# A minibinder on the surface loops of an S33 serine aminopeptidase domain

The target was a serine aminopeptidase S33 domain-containing protein from Gammaproteobacteria, possibly just one domain of it: MNKNHFLIEGDAGPIEATLDQPESPERNAIAVCCHPHPVHGGAMTNKVIYTVSRTLAGLGIPSLRFNFRGVGESAGDYDEGKGEQQDLIKAIEWMREKYPNRPLWLAGFSFGSWIAALQAKRQGANQLISIAPPVNRFSFDEFEIPDCPWLVVQGDADEVVDPDAVFKWLEDLSVKPDVIRMEDAGHFFHSRLVELREQMEENLKQHLPENL

The starting design was a 66-residue minibinder: RKLTKKDKRFLKRYKKRVKKLWEEYLKTKDKESFNKKYRPVRKYSRKAQKLLNEHQEGYSKYGFFA

The site consisted mostly of loops. The binder's first two helices set aromatic side chains against target His37, Val39, His40 and Tyr78, and basic ones against an acidic patch formed by Glu73, Asp77, Asp79 and Glu80. Helix 2 ran along the target's glycine-rich loops toward Lys47, while helix 3 and the C-terminal tail reached the region of target Ser110, His187 and Phe188.

All structures and binding outcomes here were computed, and none was checked by experiment. Each variant was made from the best design so far, the baseline, and compared with it.

## The helical face and the C-terminal tail

The first variant combined p.Arg39Glu in helix 2 with p.Gln56Ser in helix 3, and predicted affinity decreased sharply. Binder Arg39 had formed a salt bridge with target Asp77, and Gln56 had rested against target Lys47. The variant could not be placed reliably on the target. Repulsion between the new glutamate and the acidic patch was a plausible cause, although the two mutations could not be separated. Neither was kept.

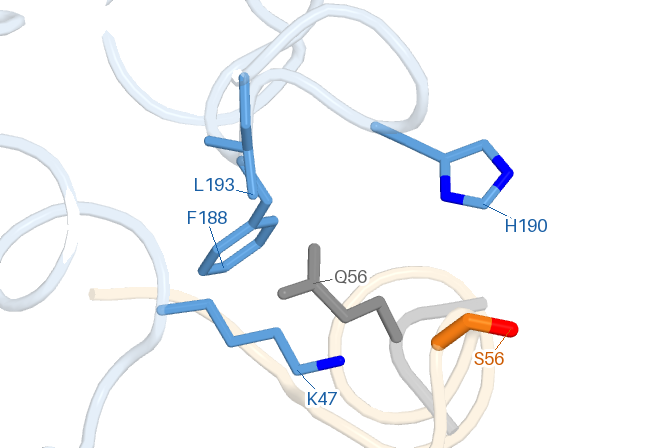
The p.Gln56Ser site near target Lys47, Phe188 and His190, with the old side chain in gray, the new one in orange and target residues in blue. The close-ups each come from a single predicted structure, whose polar contacts are dashed; the text follows the consensus of the predictions, so the two can differ.

At the binder's C-terminus, p.Ala66Ile was predicted to be beneficial. The alanine had made backbone hydrogen bonds to target His37, Ser110 and Phe111 and lain against His187 and Phe188. Isoleucine retained the bond to Ser110 and packed against His37. The larger hydrophobic side chain may have filled the space well enough to outweigh the lost contacts. This variant became the baseline.

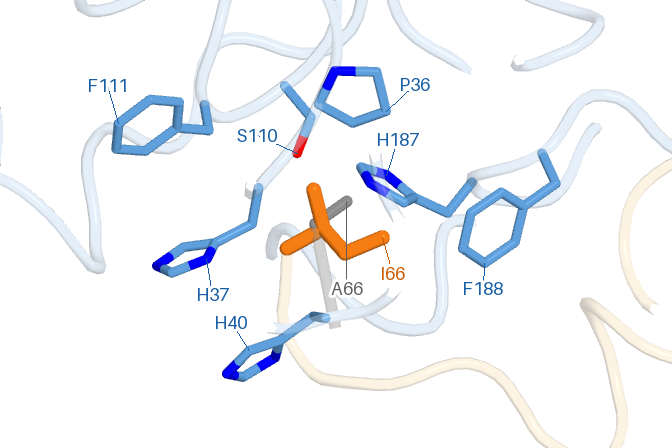
The p.Ala66Ile site among target His37, Ser110, Phe111, His187 and Phe188.

With p.Phe64Gln, also in the tail, the design was expected to be a weaker binder. The phenylalanine had lain against target His40, which glutamine only grazed. Gains elsewhere, including binder Val18 against target Val39, evidently did not compensate, and the mutation was dropped.

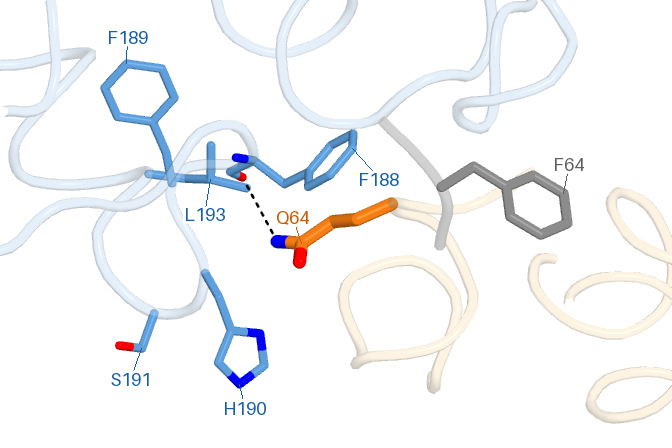
The p.Phe64Gln site with target Phe188, Phe189 and His190, the old binder superimposed on the new pose.

A different residue at that position, p.Phe64Met, decreased predicted affinity. Methionine preserved the contact with target His40, and binder Val18 again met target Val39. Since both a polar and a flexible hydrophobic replacement fell short, a flat aromatic ring probably suited this spot beside the histidine better. Binder Phe64 stayed.

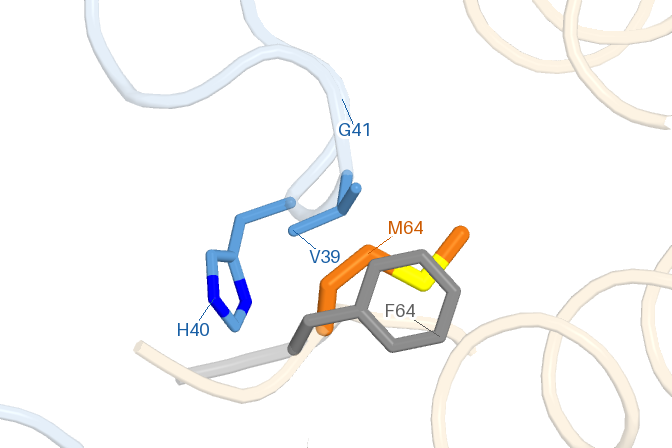
The p.Phe64Met site beside target Val39, His40 and Gly41.

## Helix 2 and the glycine-rich loops

Midway along helix 2, p.Ser45Gln improved the modelled interface. Serine had made no lasting contact, whereas glutamine hydrogen-bonded to the backbone of target Gly70 and Gly72 and leaned on Val71. Glycine leaves the main chain accessible, and the longer side chain apparently brought an amide within reach of it. The mutation joined p.Ala66Ile in the baseline.

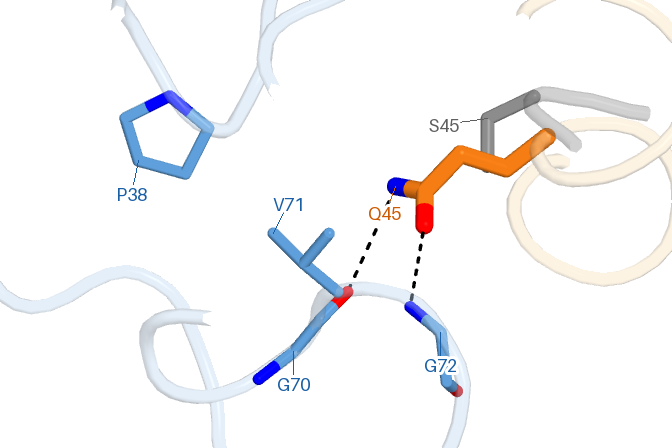
The p.Ser45Gln site with target Pro38, Gly70, Val71 and Gly72.

The pair p.Arg39Lys and p.Arg46Lys made the design much less likely to bind, by the model. Binder Lys39 still formed a salt bridge with target Asp77. At position 46, arginine had paired with target Glu16 and Glu73, but lysine reached only Glu73. That modest difference did not readily explain so large a drop. Arginine's broad guanidinium group may have offered better hydrogen-bonding geometry at one of the sites, and the baseline kept both arginines.

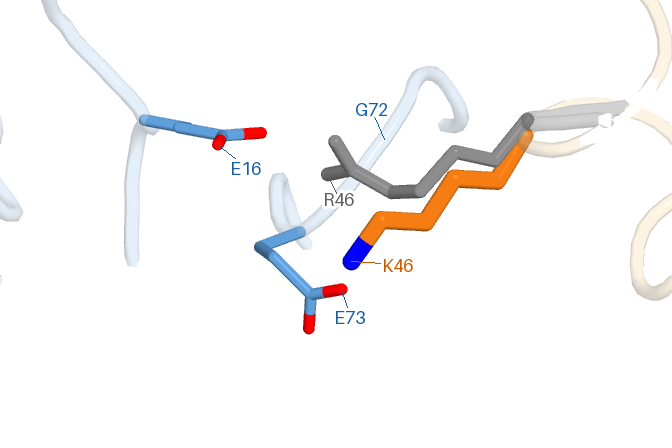
The p.Arg46Lys site with target Glu16, Gly72 and Glu73.

When p.Lys15Tyr in helix 1 was combined with p.Gln49Asn in helix 2, predicted affinity increased. Binder Lys15 had lacked a stable partner, and tyrosine only brushed target Gly41. Binder Gln49 had touched target Gly41 and Ala43 and bonded to the Gly42 backbone, while asparagine kept just the Gly41 contact. Binder Asn53 also lost a hydrogen bond to target Thr45. These contacts did not account for the gain, and neither mutation could be credited alone. Both were carried forward.

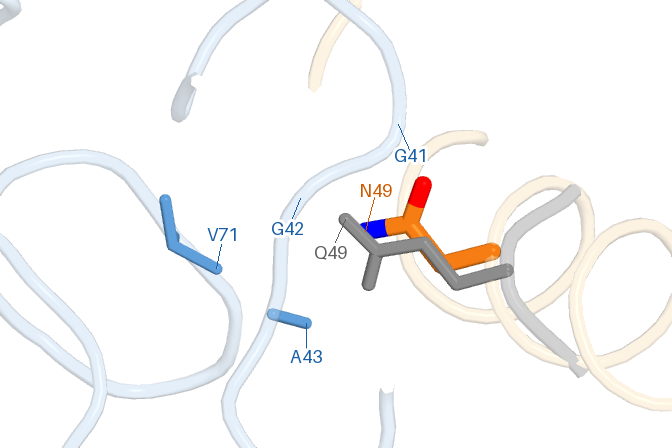
The p.Gln49Asn site near target Gly41, Gly42, Ala43 and Val71.

## The periphery, the end of helix 2 and the tail

Together, p.Lys12Glu in helix 1 and p.Gly63Ser in the tail were predicted to be neutral. Position 12 had no persistent target contact with either charge. Serine added a hydrogen bond to the backbone of target His40, while binder Asn53 exchanged its contacts with target Lys47 for contacts with Thr45. Gains and losses may have balanced, and the baseline stood.

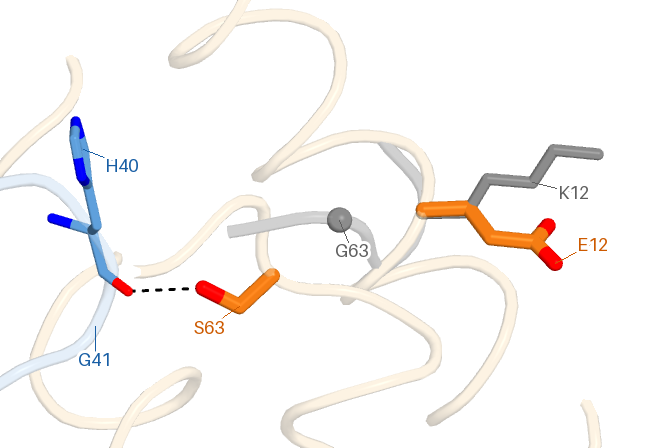
The p.Gly63Ser and p.Lys12Glu variant with target His40 and Gly41, the old binder overlaid on the new pose.

In the loop after helix 2, p.His55Asn left predicted affinity essentially unchanged. Neither histidine nor asparagine engaged the target consistently, as would fit a position outside the interface. The mutation was not adopted.

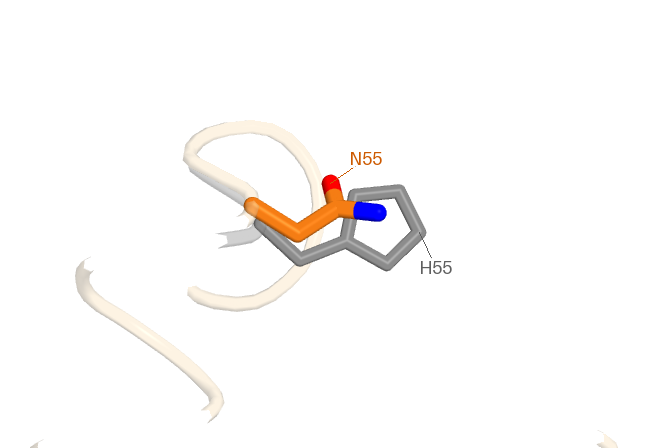
The p.His55Asn site, with no target residue near enough to be drawn.

Near the end of helix 2, p.Asn53Asp made little difference to the quality of the modelled interface. Asparagine had bonded to the backbone of target Thr45 and Lys47 and sat against Asn46 and Lys47. Aspartate, whose charged side chain cannot donate hydrogen bonds, kept only the packing with Lys47. Binder Gln45 and Tyr59 also lost hydrogen bonds, while Gln45 and Asn49 made new contacts with target Gly41. Those contacts, or a negative charge near the target lysine, may have compensated. The baseline retained Asn53.

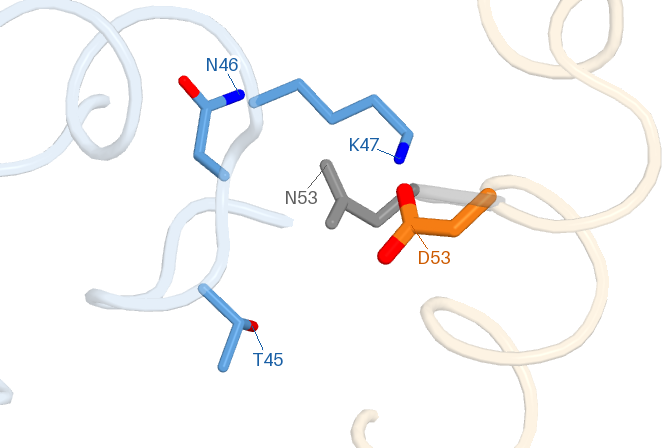
The p.Asn53Asp site beside target Thr45, Asn46 and Lys47.

A tail carrying p.Phe65Tyr and p.Ile66Leu left the design about as likely to bind, by the model. Binder Phe65 had touched target Val160, but tyrosine found no regular partner. In the current baseline, Ile66 nestled among target Pro36, His37, Ser110, His187 and Phe188. Leucine instead met His37, His40 and Arg137, bonding to the arginine through its own backbone. The tail seemed to have more than one comparable arrangement, and neither mutation was kept.

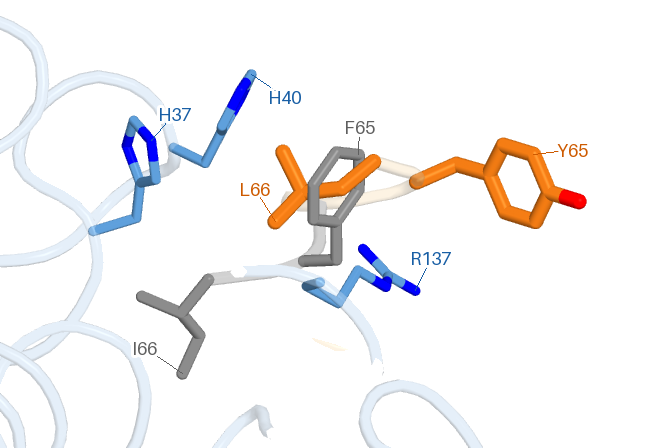
The p.Ile66Leu and p.Phe65Tyr sites with target His37, His40 and Arg137, the old binder superimposed on the new pose.

## The aromatic cluster, the tail and the acidic patch

With p.Trp22Asn in helix 1 and p.Gln45Tyr in helix 2, the modelled interface deteriorated severely. Binder Trp22 had covered target His37, Val39, His40 and Tyr78 and hydrogen-bonded to His40, while Gln45 had held the backbone of target Gly70 and Gly72. No trustworthy bound arrangement emerged. Losing the broad indole surface, replacing the amide with a bulky ring, or both could have been responsible. The variant was discarded.

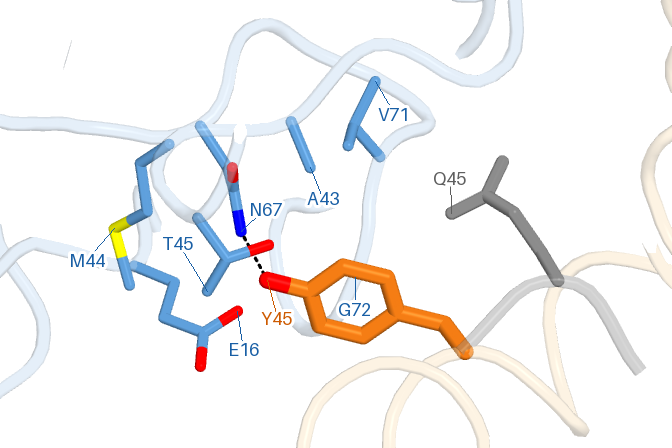
The p.Gln45Tyr site with target residues including Glu16, Ala43, Val71 and Gly72.

The helix 2 variant with p.Phe34Ile and p.Arg39Val was expected to be a far weaker binder. Binder Phe34 had rested on target Val39 and Tyr78, and Arg39 had paired with target Asp77. The new complex was too uncertain for its contacts to be read. Valine cannot form a salt bridge, and both replacements are beta-branched and less suited to a helix, so several causes were possible. The baseline was unchanged.

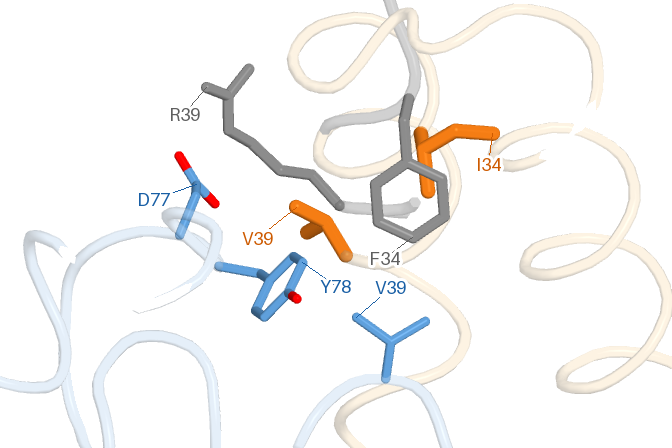
The p.Phe34Ile and p.Arg39Val sites with target Val39, Asp77 and Tyr78.

On its own, p.Gly63Ser was predicted to be neutral. Where glycine had made no stable contact, serine again bonded to the backbone of target His40. Binder Phe65 gained contact with target Phe188, and binder Asn53 stopped packing against target Lys47. With or without p.Lys12Glu, the extra hydrogen bond brought no net benefit, so glycine remained.

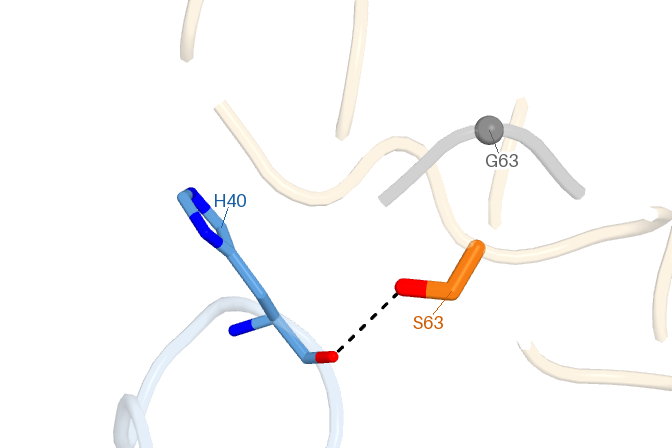
The p.Gly63Ser site beside target His40, the old binder overlaid on the new pose.

Further along the tail, p.Phe65Lys decreased predicted affinity. The ring had lain against target Val160, whereas lysine lay along Glu159 without forming a salt bridge. Binder Trp22 also lost its hydrogen bond and packing with target His40, although binder Val18 gained contact with target Val39. Because the earlier tyrosine-containing variant had given up Val160 without a net penalty, the added charge or the disturbance at Trp22 seemed the likelier cause. Phenylalanine was retained.

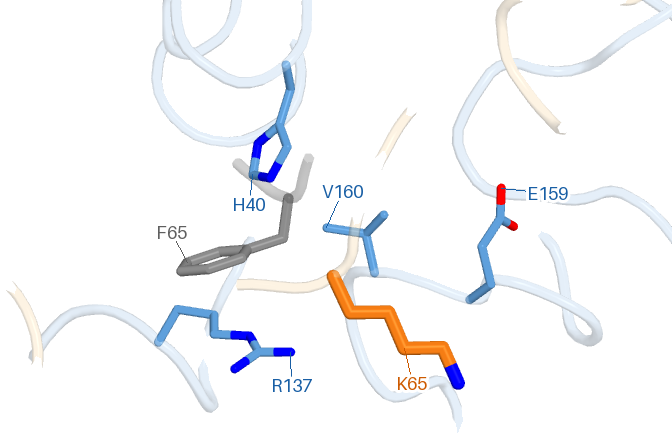
The p.Phe65Lys site among target His40, Arg137, Glu159 and Val160.

Early in helix 2, p.Asn35Phe was predicted to be deleterious. Asparagine had touched target Asp77 and hydrogen-bonded to the Tyr78 backbone. Phenylalanine contacted both residues but could not make that bond, and nearby binder Tyr25, Lys31 and Phe34 lost packing against target Tyr78, Glu80 and Val39, respectively. The ring may have crowded a closely fitted region, at a cost that new contacts toward the binder's C-terminus did not repay. The mutation was set aside.

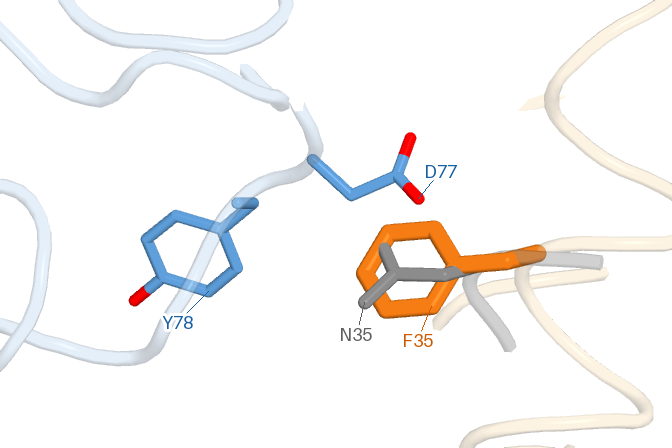
The p.Asn35Phe site next to target Asp77 and Tyr78.

Combining p.Trp22Asn with p.Asn35Leu made binding far less likely, by the model. The mutations removed the indole that had spanned target His37, Val39, His40 and Tyr78, along with the amide that had bonded to the Tyr78 backbone. The binder found no dependable placement, and the baseline stood. Both variants lacking binder Trp22 had now behaved this way, which implicated the tryptophan without isolating its effect.

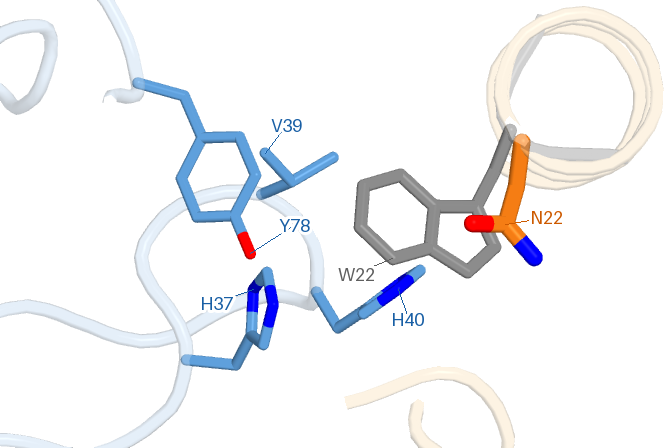
The p.Trp22Asn site with target His37, Val39, His40 and Tyr78, the variant superimposed on the earlier design's pose.

With p.Arg46His in helix 2, predicted affinity stayed about the same. Arginine had formed salt bridges with target Glu16 and Glu73, while histidine made no sustained contact, and binder Asn53 gained a backbone hydrogen bond to target Lys47. The bridges therefore appeared dispensable, which suggested that position 39 had mattered more in the double lysine variant. The mutation was not carried forward.

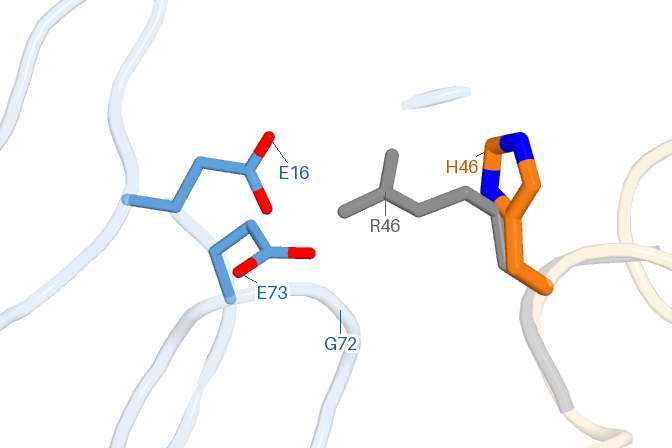
The p.Arg46His site with target Glu16, Gly72 and Glu73.

## The interface as a whole

The best design carried p.Lys15Tyr, p.Ser45Gln, p.Gln49Asn and p.Ala66Ile. Its interface was modelled with confidence, and it was expected to be a much stronger binder than the starting design.

Its sequence was: RKLTKKDKRFLKRYYKRVKKLWEEYLKTKDKESFNKKYRPVRKYQRKANKLLNEHQEGYSKYGFFI

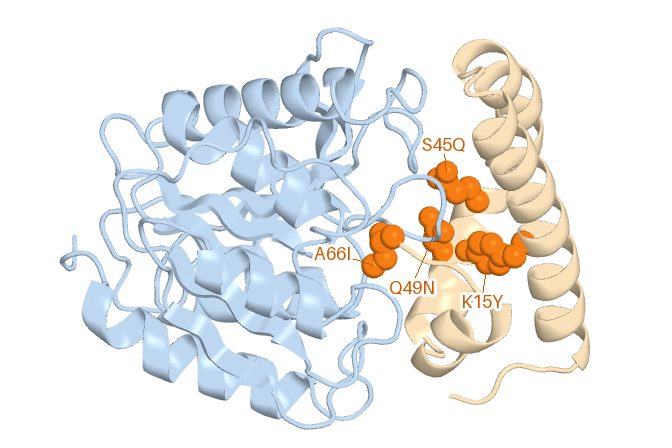
The whole final complex, with the target in pale blue, the binder in pale orange and the side chains that differ from the start as orange spheres.

The predictions favored a binder that covered the target's His37, Val39, His40 and Tyr78 surface with aromatic residues, here Trp22 together with Tyr25, Phe34 and Tyr38. Alongside them, binder Lys31, Arg39 and Arg42 supplied positive charge to target Asp77 and Asp79. Trp22 and Arg39 looked especially worth preserving, although each was only ever replaced alongside another mutation. For the target's exposed loop backbone, the predictions favored amides of suitable reach, asparagine at binder position 35 and glutamine at 45. In the tail they favored phenylalanine at 64, an aromatic ring at 65 and a branched hydrophobic residue at 66. Binder Tyr15 and Asn49 were supported only as a pair.

The predictions argued against a bulky ring at binder position 35, flexible substitutes at 64, lysine at 65, and treating lysine as interchangeable with arginine along the acidic patch. Binder positions 12, 46, 53, 55 and 63 each accepted a substitution with little predicted effect, so a modelled salt bridge or hydrogen bond did not by itself mark a residue as essential.